# Sequence changes in a minibinder for a glutaredoxin domain-containing protein

The target is a glutaredoxin domain-containing protein from Lachnospiraceae, and the sequence used may be one domain of it.

Target sequence: MNPAKPEVAEVFMNQELKLLTTFHCSKCKQVKKELMDAGISYVECPADEKSGIELVVKYRVMTAPALFIPESEESYRYITDFSEILKYIHENA

Starting binder, which serves as the first baseline: SEERKERIEEFFNRLNIKTPAIISLVAEKKGPKLAKELMREYRELIEKEIKIDPELKDFLENLLRKLDKGDEESLKEIDKDVKEKQKKIFN

Computed backbone of the complex, before any changes:
Amino acid sequence: MNPAKPEVAEVFMNQELKLLTTFHCSKCKQVKKELMDAGISYVECPADEKSGIELVVKYRVMTAPALFIPESEESYRYITDFSEILKYIHENA
Amino acid sequence: SEERKERIEEFFNRLNIKTPAIISLVAEKKGPKLAKELMREYRELIEKEIKIDPELKDFLENLLRKLDKGDEESLKEIDKDVKEKQKKIFN
Repeated sequence: MNPAKPEVAEVFMNQELKLLTTFHCSKCKQVKKELMDAGISYVECPADEKSGIELVVKYRVMTAPALFIPESEESYRYITDFSEILKYIHENA
Repeated sequence: SEERKERIEEFFNRLNIKTPAIISLVAEKKGPKLAKELMREYRELIEKEIKIDPELKDFLENLLRKLDKGDEESLKEIDKDVKEKQKKIFN
């Protein structure tokens, strides 16, 4: 599973999609349903928890839902447009 | 109206992304310059919505008064007030 080194473990952790979510967010619920229906693994990152705060601070993303897609061992690209998030999910289902 | 509900949901979504509590954590972790910039953006979101939605005006002006006080208790109250108002509108 994970190699012995922490840096390599961080690289493998960057291989999963992340979804930035907020409190009482109907579009977030829809994106989660679409990801689950498509069988796509992801990690939910609520904006008021450490994982979400780190995304907000690092990428300065100011809206949810926002889908973070691994780009390199240390970075993500992201999609904040709701229609484009759904398009990505459907294209990768 | 459903169009107004969608706009208001997005507005509250944005308020909940960069709450004063989160901005305080940014000040602690990244320094005050970024935190001041984010706080200005938070205020601007509220001021813009006041001009658009008269039913939220009194609520939002009260949030601005708490932002003007700026003490820790007032900022924590903002986070609570936003979530409570959101529940009343959408529940």

The structures and the binding outcomes below are all computed; no laboratory measurement of affinity supports them.

1. The first mutant, I17V, shortens a nonpolar side chain in the binder's helix 1 and is predicted to be neutral, so the baseline stays as it is. In the baseline, I17 reaches into a largely nonpolar pocket of the target, touching L20, T22, V56, M62, T63 and A64. V17 keeps only V56, M62 and T63. Valine is one carbon smaller than isoleucine but just as nonpolar, which probably explains why the loss of some contacts costs so little in the prediction.

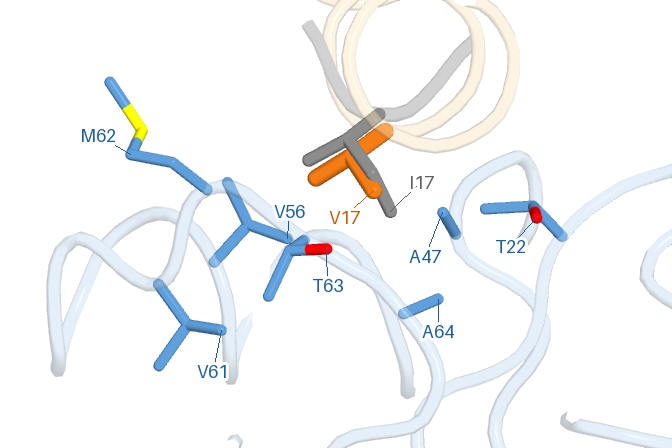
Close-up of I17V, with the old side chain in gray, the new one in orange and target residues, including V56, M62 and T63, in blue. Here and below, any dashes link polar atoms that lie close in one sampled model; only those that persist from model to model count as bonds in the text.

2. E37A removes a negative charge from the binder's helix 2. By the model, this mutant is about as likely to bind as the baseline, which is kept. E37 forms a salt bridge with the target's R60, while A37 has no lasting contact with the target. The baseline has a second acid, E41, that also pairs with R60. That remaining partner may be enough to satisfy the arginine, which would make the charge at position 37 dispensable in the prediction.

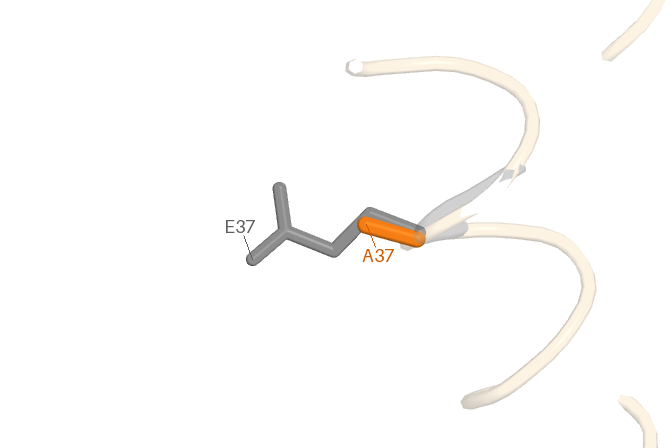
Close-up of E37A, with the old binder laid onto the new pose and no target residue close enough to be drawn.

3. K87I replaces a charged residue with a nonpolar one in the binder's helix 4. The change is predicted to be beneficial, and the mutant becomes the new baseline. Both side chains rest against the same target residue, F23, so the contact itself is retained and only its chemistry differs. F23 is aromatic and nonpolar, and isoleucine is likely a better match for it than lysine, whose charge gains nothing from such a surface.

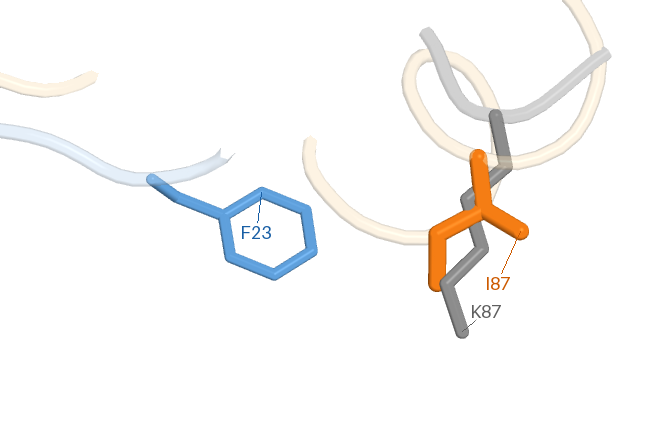
Close-up of K87I beside the target's F23.

4. L64I, made on the baseline that now carries I87, swaps one nonpolar residue for another of the same size in the binder's helix 3. It is predicted to be neutral, and the baseline does not move. Neither L64 nor I64 has a lasting contact with the target. The only difference listed at the interface is at I17, which no longer touches the target's L20. With a conservative change away from the target, a flat result is unsurprising.

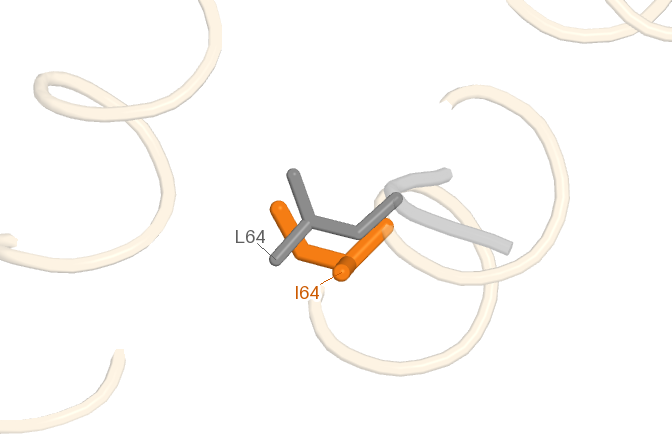
Close-up of L64I, with no target residue close enough to be drawn.

5. K18Y puts an aromatic residue in place of a charged one in helix 1 of the binder. Despite a visible rearrangement, the model sees no real difference in binding, and the baseline is retained. K18 lies against the target's M62. Y18 touches both V56 and M62 and adds a side-chain hydrogen bond to the backbone of V56. Elsewhere, E10 loses its hydrogen bond to T63, N13 its contact with C25, and I17 its contact with L20. The gains at position 18 may simply be offset by these losses.

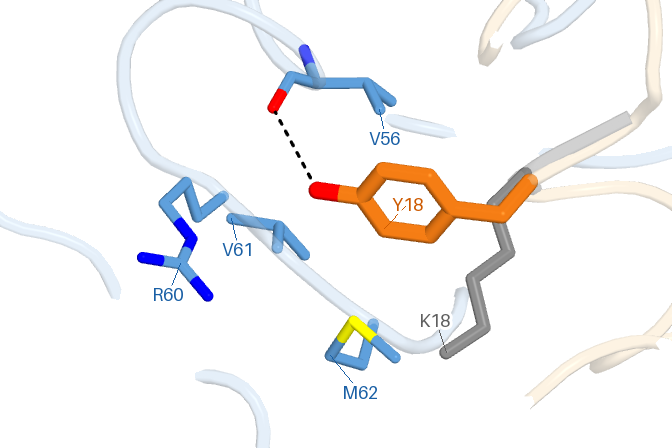
Close-up of K18Y near the target's V56, R60, V61 and M62.

6. K83M exchanges a charged side chain for a nonpolar one of similar length in the binder's helix 4. The mutant is less likely to bind, by the model, and is set aside. K83 lies along the target's F23 and also forms a salt bridge with D48. M83 keeps the contact with F23 but, being uncharged, cannot pair with D48. New contacts from N16 to T22 and to the backbone of F23, and from I22 to A47, do not rescue the prediction. The missing positive charge is the likely reason.

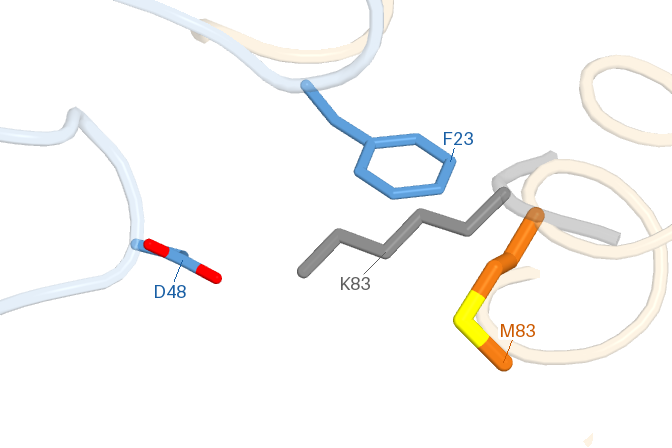
Close-up of K83M beside the target's F23 and D48.

7. I17W returns to the pocket-facing position in helix 1, this time with a much larger aromatic residue. It is predicted to diminish binding by a wide margin, and the baseline stands. I17 touches the target's L20, V56, M62 and T63. For W17, the model finds no placement it can trust, so no new contacts can be described. Tryptophan is nonpolar enough for this surface but far bulkier than isoleucine, and it is probably too large for the space available.

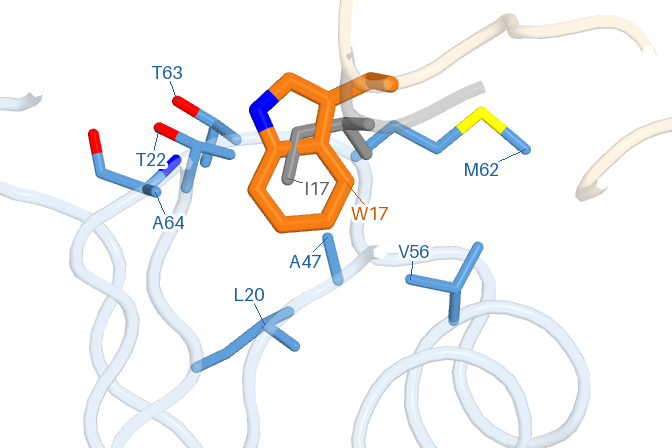
Close-up of I17W among target residues that include L20, V56, M62 and T63.

8. E9Q + N13A makes two changes on the binder's helix 1. Together they are predicted to be deleterious, and the baseline is unchanged. E9 forms hydrogen bonds with S26 of the target, to both its side chain and its backbone, while N13 lies against T22 and C25. In the mutant, neither Q9 nor A13 is placed reliably. Glutamine lacks the negative charge of glutamate, and alanine lacks the polar group of asparagine, so either change could be responsible. The pair does not show which matters more.

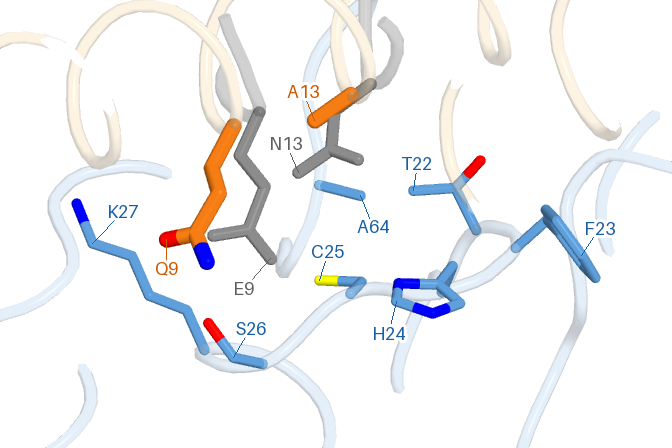
Close-up of N13A and E9Q near target residues that include T22, C25 and S26.

9. I17T + L25M again makes two changes on helix 1, and the pair is predicted to be neutral. T17 gives up the contacts of I17 with the target's L20 and V56, keeps M62 and T63, and adds a side-chain hydrogen bond to the backbone of M62. M25 settles against I53, which L25 only grazes. Nearby, N13 trades a loose contact with T22 for a hydrogen bond, and N16 also reaches T22. The polar gains may balance the nonpolar losses, but the two changes cannot be judged separately. The baseline carries on.

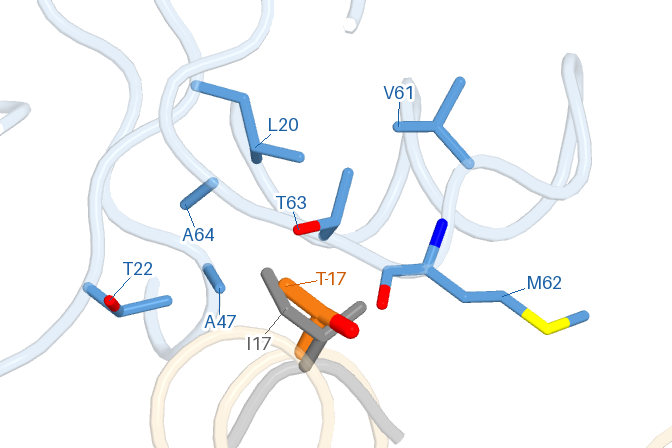
Close-up of I17T among target residues that include L20, M62 and T63.

10. E41N replaces an acid in the binder's helix 2 with its uncharged neighbor in chemistry, an amide. The mutant is less likely to bind, by the model, so E41 remains in the baseline. E41 forms a salt bridge with the target's R60, whereas N41 has no dependable position in the prediction. Asparagine is polar but carries no charge, so it cannot replace that salt bridge. This is the probable cause of the drop.

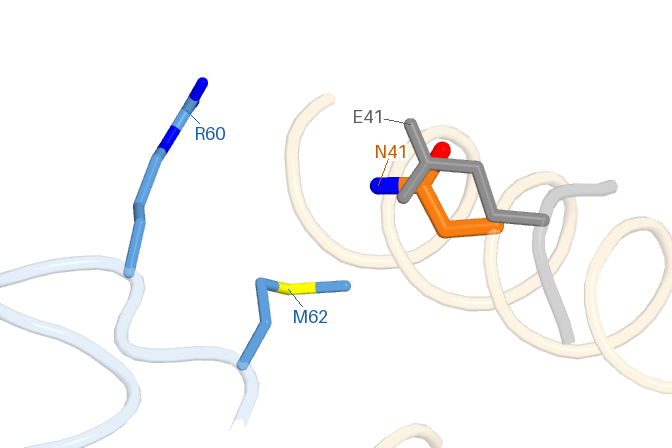
Close-up of E41N near the target's R60 and M62.

11. Q86E adds a negative charge to helix 4 of the binder with almost no change in size. It is predicted to diminish binding, and the mutant is not carried forward. Q86 makes a side-chain hydrogen bond to the backbone of the target's F23. E86 loses it and lies against H24 instead. N13 and I17 both pick up contacts with T22, while E10 loses its hydrogen bond to T63 and N13 its contact with C25. The neutral amide seems better suited than a charged acid to this spot.

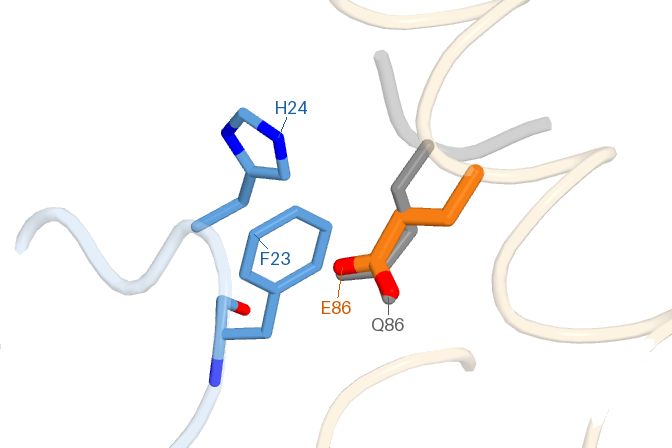
Close-up of Q86E beside the target's F23 and H24.

12. E6D shortens an acidic side chain near the start of helix 1 and keeps its charge. The change is predicted to be neutral, and the baseline is left alone. Neither E6 nor D6 holds a lasting contact with the target, and no other contact is reported to shift. A small change that preserves charge, at a position that does not engage the target, gives the model little to respond to.

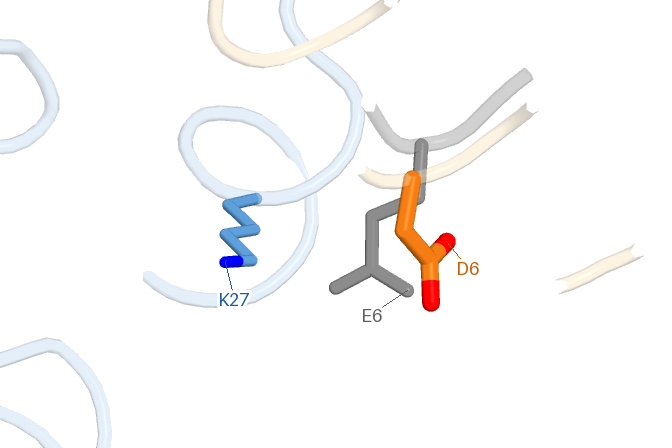
Close-up of E6D, with the target's K27 nearby.

13. N13F places a large aromatic residue where helix 1 of the binder has a small polar one. The predicted loss of binding is large, and the baseline holds. N13 lies against T22 and C25 in the target's loop. No reliable placement is found for F13, so its contacts are unknown. Phenylalanine is both bulkier than asparagine and unable to hydrogen-bond through its side chain. Either property could make it a poor fit here.

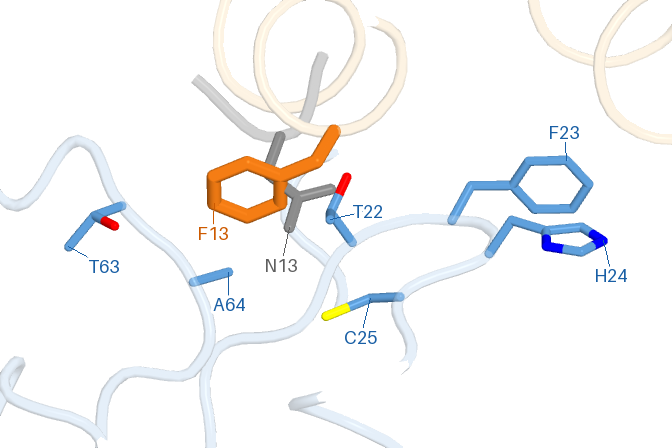
Close-up of N13F among target residues that include T22 and C25.

14. E6Q + K18M makes two changes on helix 1, each removing a charge. Together they are predicted to boost binding strongly, and the double mutant becomes the new baseline. Position 6 has no lasting contact with the target before or after. K18 touches M62, while M18 touches V56, and the binder's R14 now covers M62; I17 loses L20. An uncharged, flexible methionine plausibly suits this nonpolar patch better than lysine does. Even so, the two changes arrive together, and the gain cannot be assigned to one of them from this mutant.

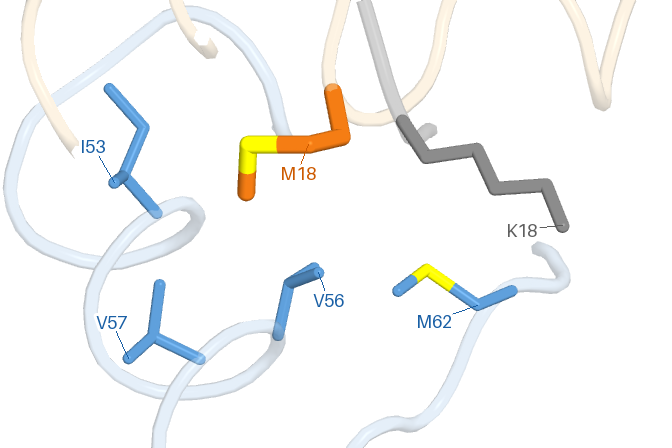
Close-up of K18M near the target's I53, V56, V57 and M62.

15. S24A, made on the baseline with Q6, M18 and I87, removes a hydroxyl group from helix 1. By the model, the mutant is neither more nor less likely to bind, and S24 stays. Neither residue has a lasting contact with the target. Farther away, Q86 gains a side-chain hydrogen bond to the backbone of F23 and a contact with H24, while K83 loses its salt bridge with D48. These shifts in helix 4 may offset each other, though the contacts do not establish this.

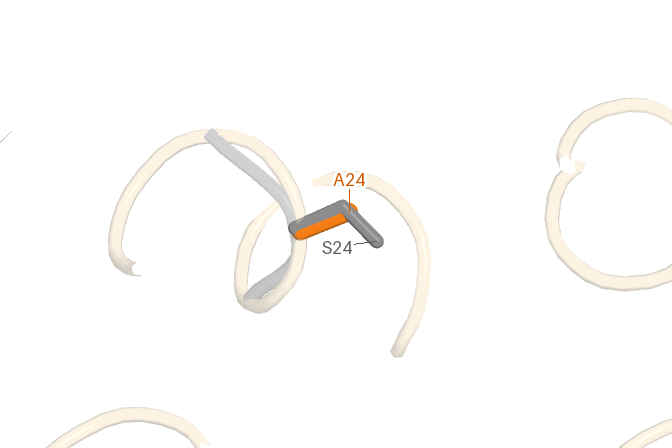
Close-up of S24A, with no target residue close enough to be drawn.

16. M18Y puts tyrosine back at position 18, now in place of methionine. It is predicted to be strongly deleterious, and the baseline keeps M18. Y18 touches both V56 and M62 of the target, one more residue than M18 does, but R14 loses its contact with M62. The count of contacts at position 18 therefore does not explain the result. Tyrosine is bulkier and more rigid than methionine, which may make it a poorer match for this surface. With Q6 unchanged, the comparison shows that the model clearly prefers methionine to tyrosine here.

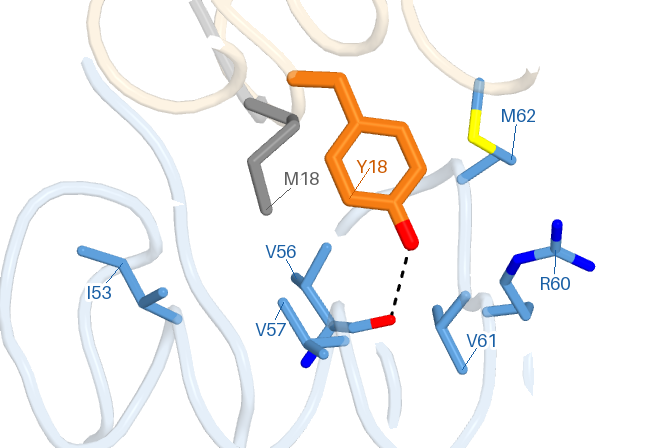
Close-up of M18Y among target residues that include V56 and M62.

17. D79L replaces an acid with a nonpolar residue in helix 4 of the binder. The change is predicted to be beneficial, and the mutant becomes the baseline. Neither D79 nor L79 has a lasting contact with the target. In helix 1, I17 gains T22 and P20 gains A47 and D48, while R14 loses M62, M18 loses V56 and I22 loses D48. This mixture of gains and losses does not explain the improvement, and its cause remains open.

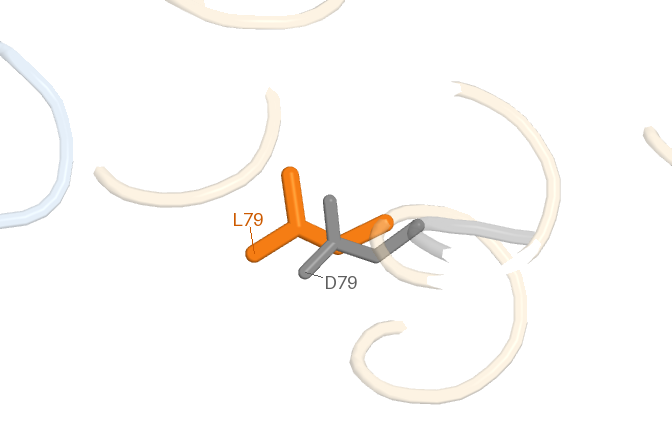
Close-up of D79L, with no target residue close enough to be drawn.

18. L25F + N91L enlarges a nonpolar residue in helix 1 and makes the binder's last residue nonpolar. The pair is predicted to diminish binding, so neither change is kept. F25 touches the target's V57, just as L25 does, and L91 rests against H24, which N91 only grazes. Meanwhile M18 loses M62, A21 loses V56 and S24 loses I53. The bulk of phenylalanine may disturb its neighbors along helix 1, but with two changes made at once this remains a suggestion.

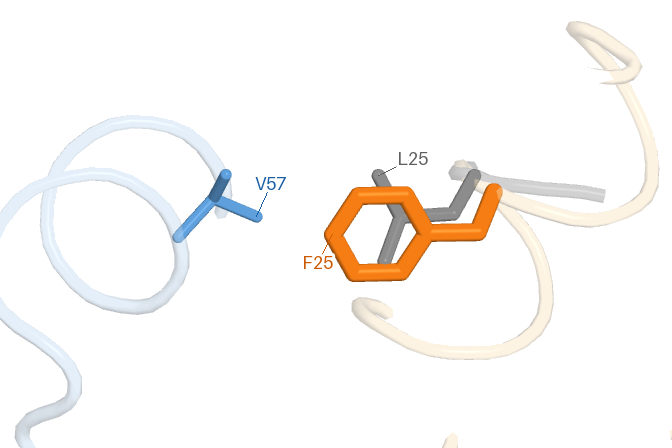
Close-up of L25F beside the target's V57.

19. E41D shortens the acid in helix 2 by one carbon while keeping its negative charge. It is predicted to be neutral, and the baseline is not replaced. E41 forms a salt bridge with the target's R60; D41 shows no lasting contact. R14, however, gains a contact with M62 and a side-chain hydrogen bond to its backbone. The retained charge near R60, perhaps helped by R14, may account for the unchanged prediction.

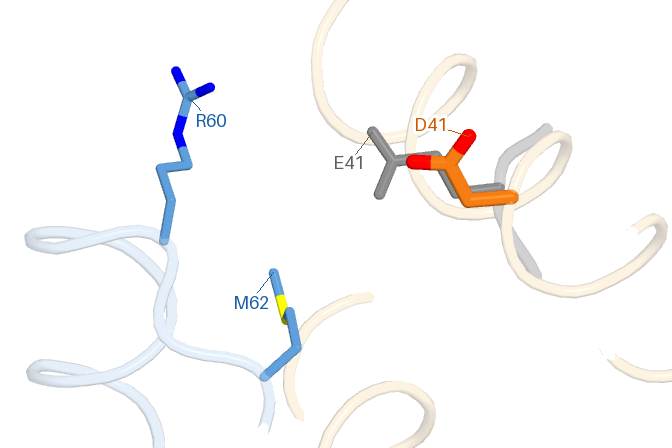
Close-up of E41D near the target's R60 and M62.

The overall best design is the baseline established by D79L. It differs from the starting binder by E6Q, K18M, D79L and K87I, and by the model it is far more likely to bind than the start.

Final binder sequence: SEERKQRIEEFFNRLNIMTPAIISLVAEKKGPKLAKELMREYRELIEKEIKIDPELKDFLENLLRKLDKGDEESLKEILKDVKEKQIKIFN

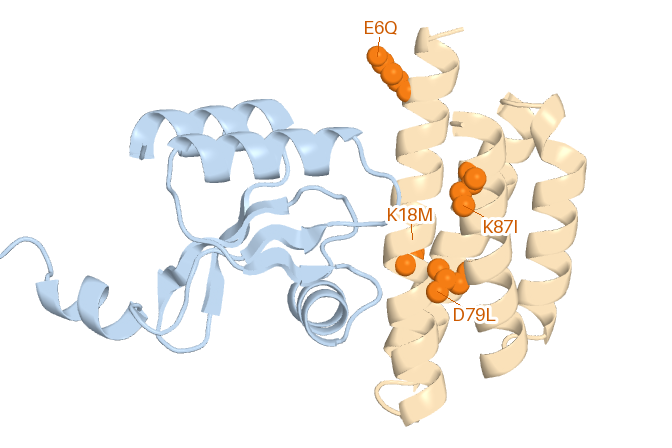
The whole final complex, with the target in pale blue, the binder in pale orange and the side chains that differ from the start as orange spheres.

The predictions favor a binder whose helix 1 supplies the nonpolar center of the interface. Position 17 faces T22, A47, V56, M62, T63 and A64 of the target and calls for a mid-sized side chain: isoleucine and valine score alike, threonine is tolerated alongside L25M, and tryptophan is strongly disfavored. At position 18, near V56 and M62, methionine is clearly preferred to tyrosine. Its advantage over lysine is likely but was seen only together with E6Q. Position 13, against T22, is best left as asparagine, since phenylalanine is heavily penalized; the loss with alanine came together with E9Q, so the importance of the hydrogen bonds from E9 to S26 is also unproven. At position 25, near V57, leucine is a safe choice, with phenylalanine in doubt because it was tried only with N91L.

Charge matters at the edges. An acid at position 41 suits R60, and aspartate serves about as well as glutamate, but uncharged asparagine does not. The acid at position 37 appears dispensable while E41 is present. In helix 4, a lysine at position 83 suits F23 and D48 together, a neutral glutamine at position 86 is preferred to glutamate near F23 and H24, and a nonpolar isoleucine at position 87 is better than lysine against F23.

What the predictions advise against is oversized aromatics at positions 13 and 17, the loss of charge at 41 and 83, and added negative charge at 86. They also caution against judging a change by its contacts alone: D79L helps without touching the target, and M18Y fails while touching more of it.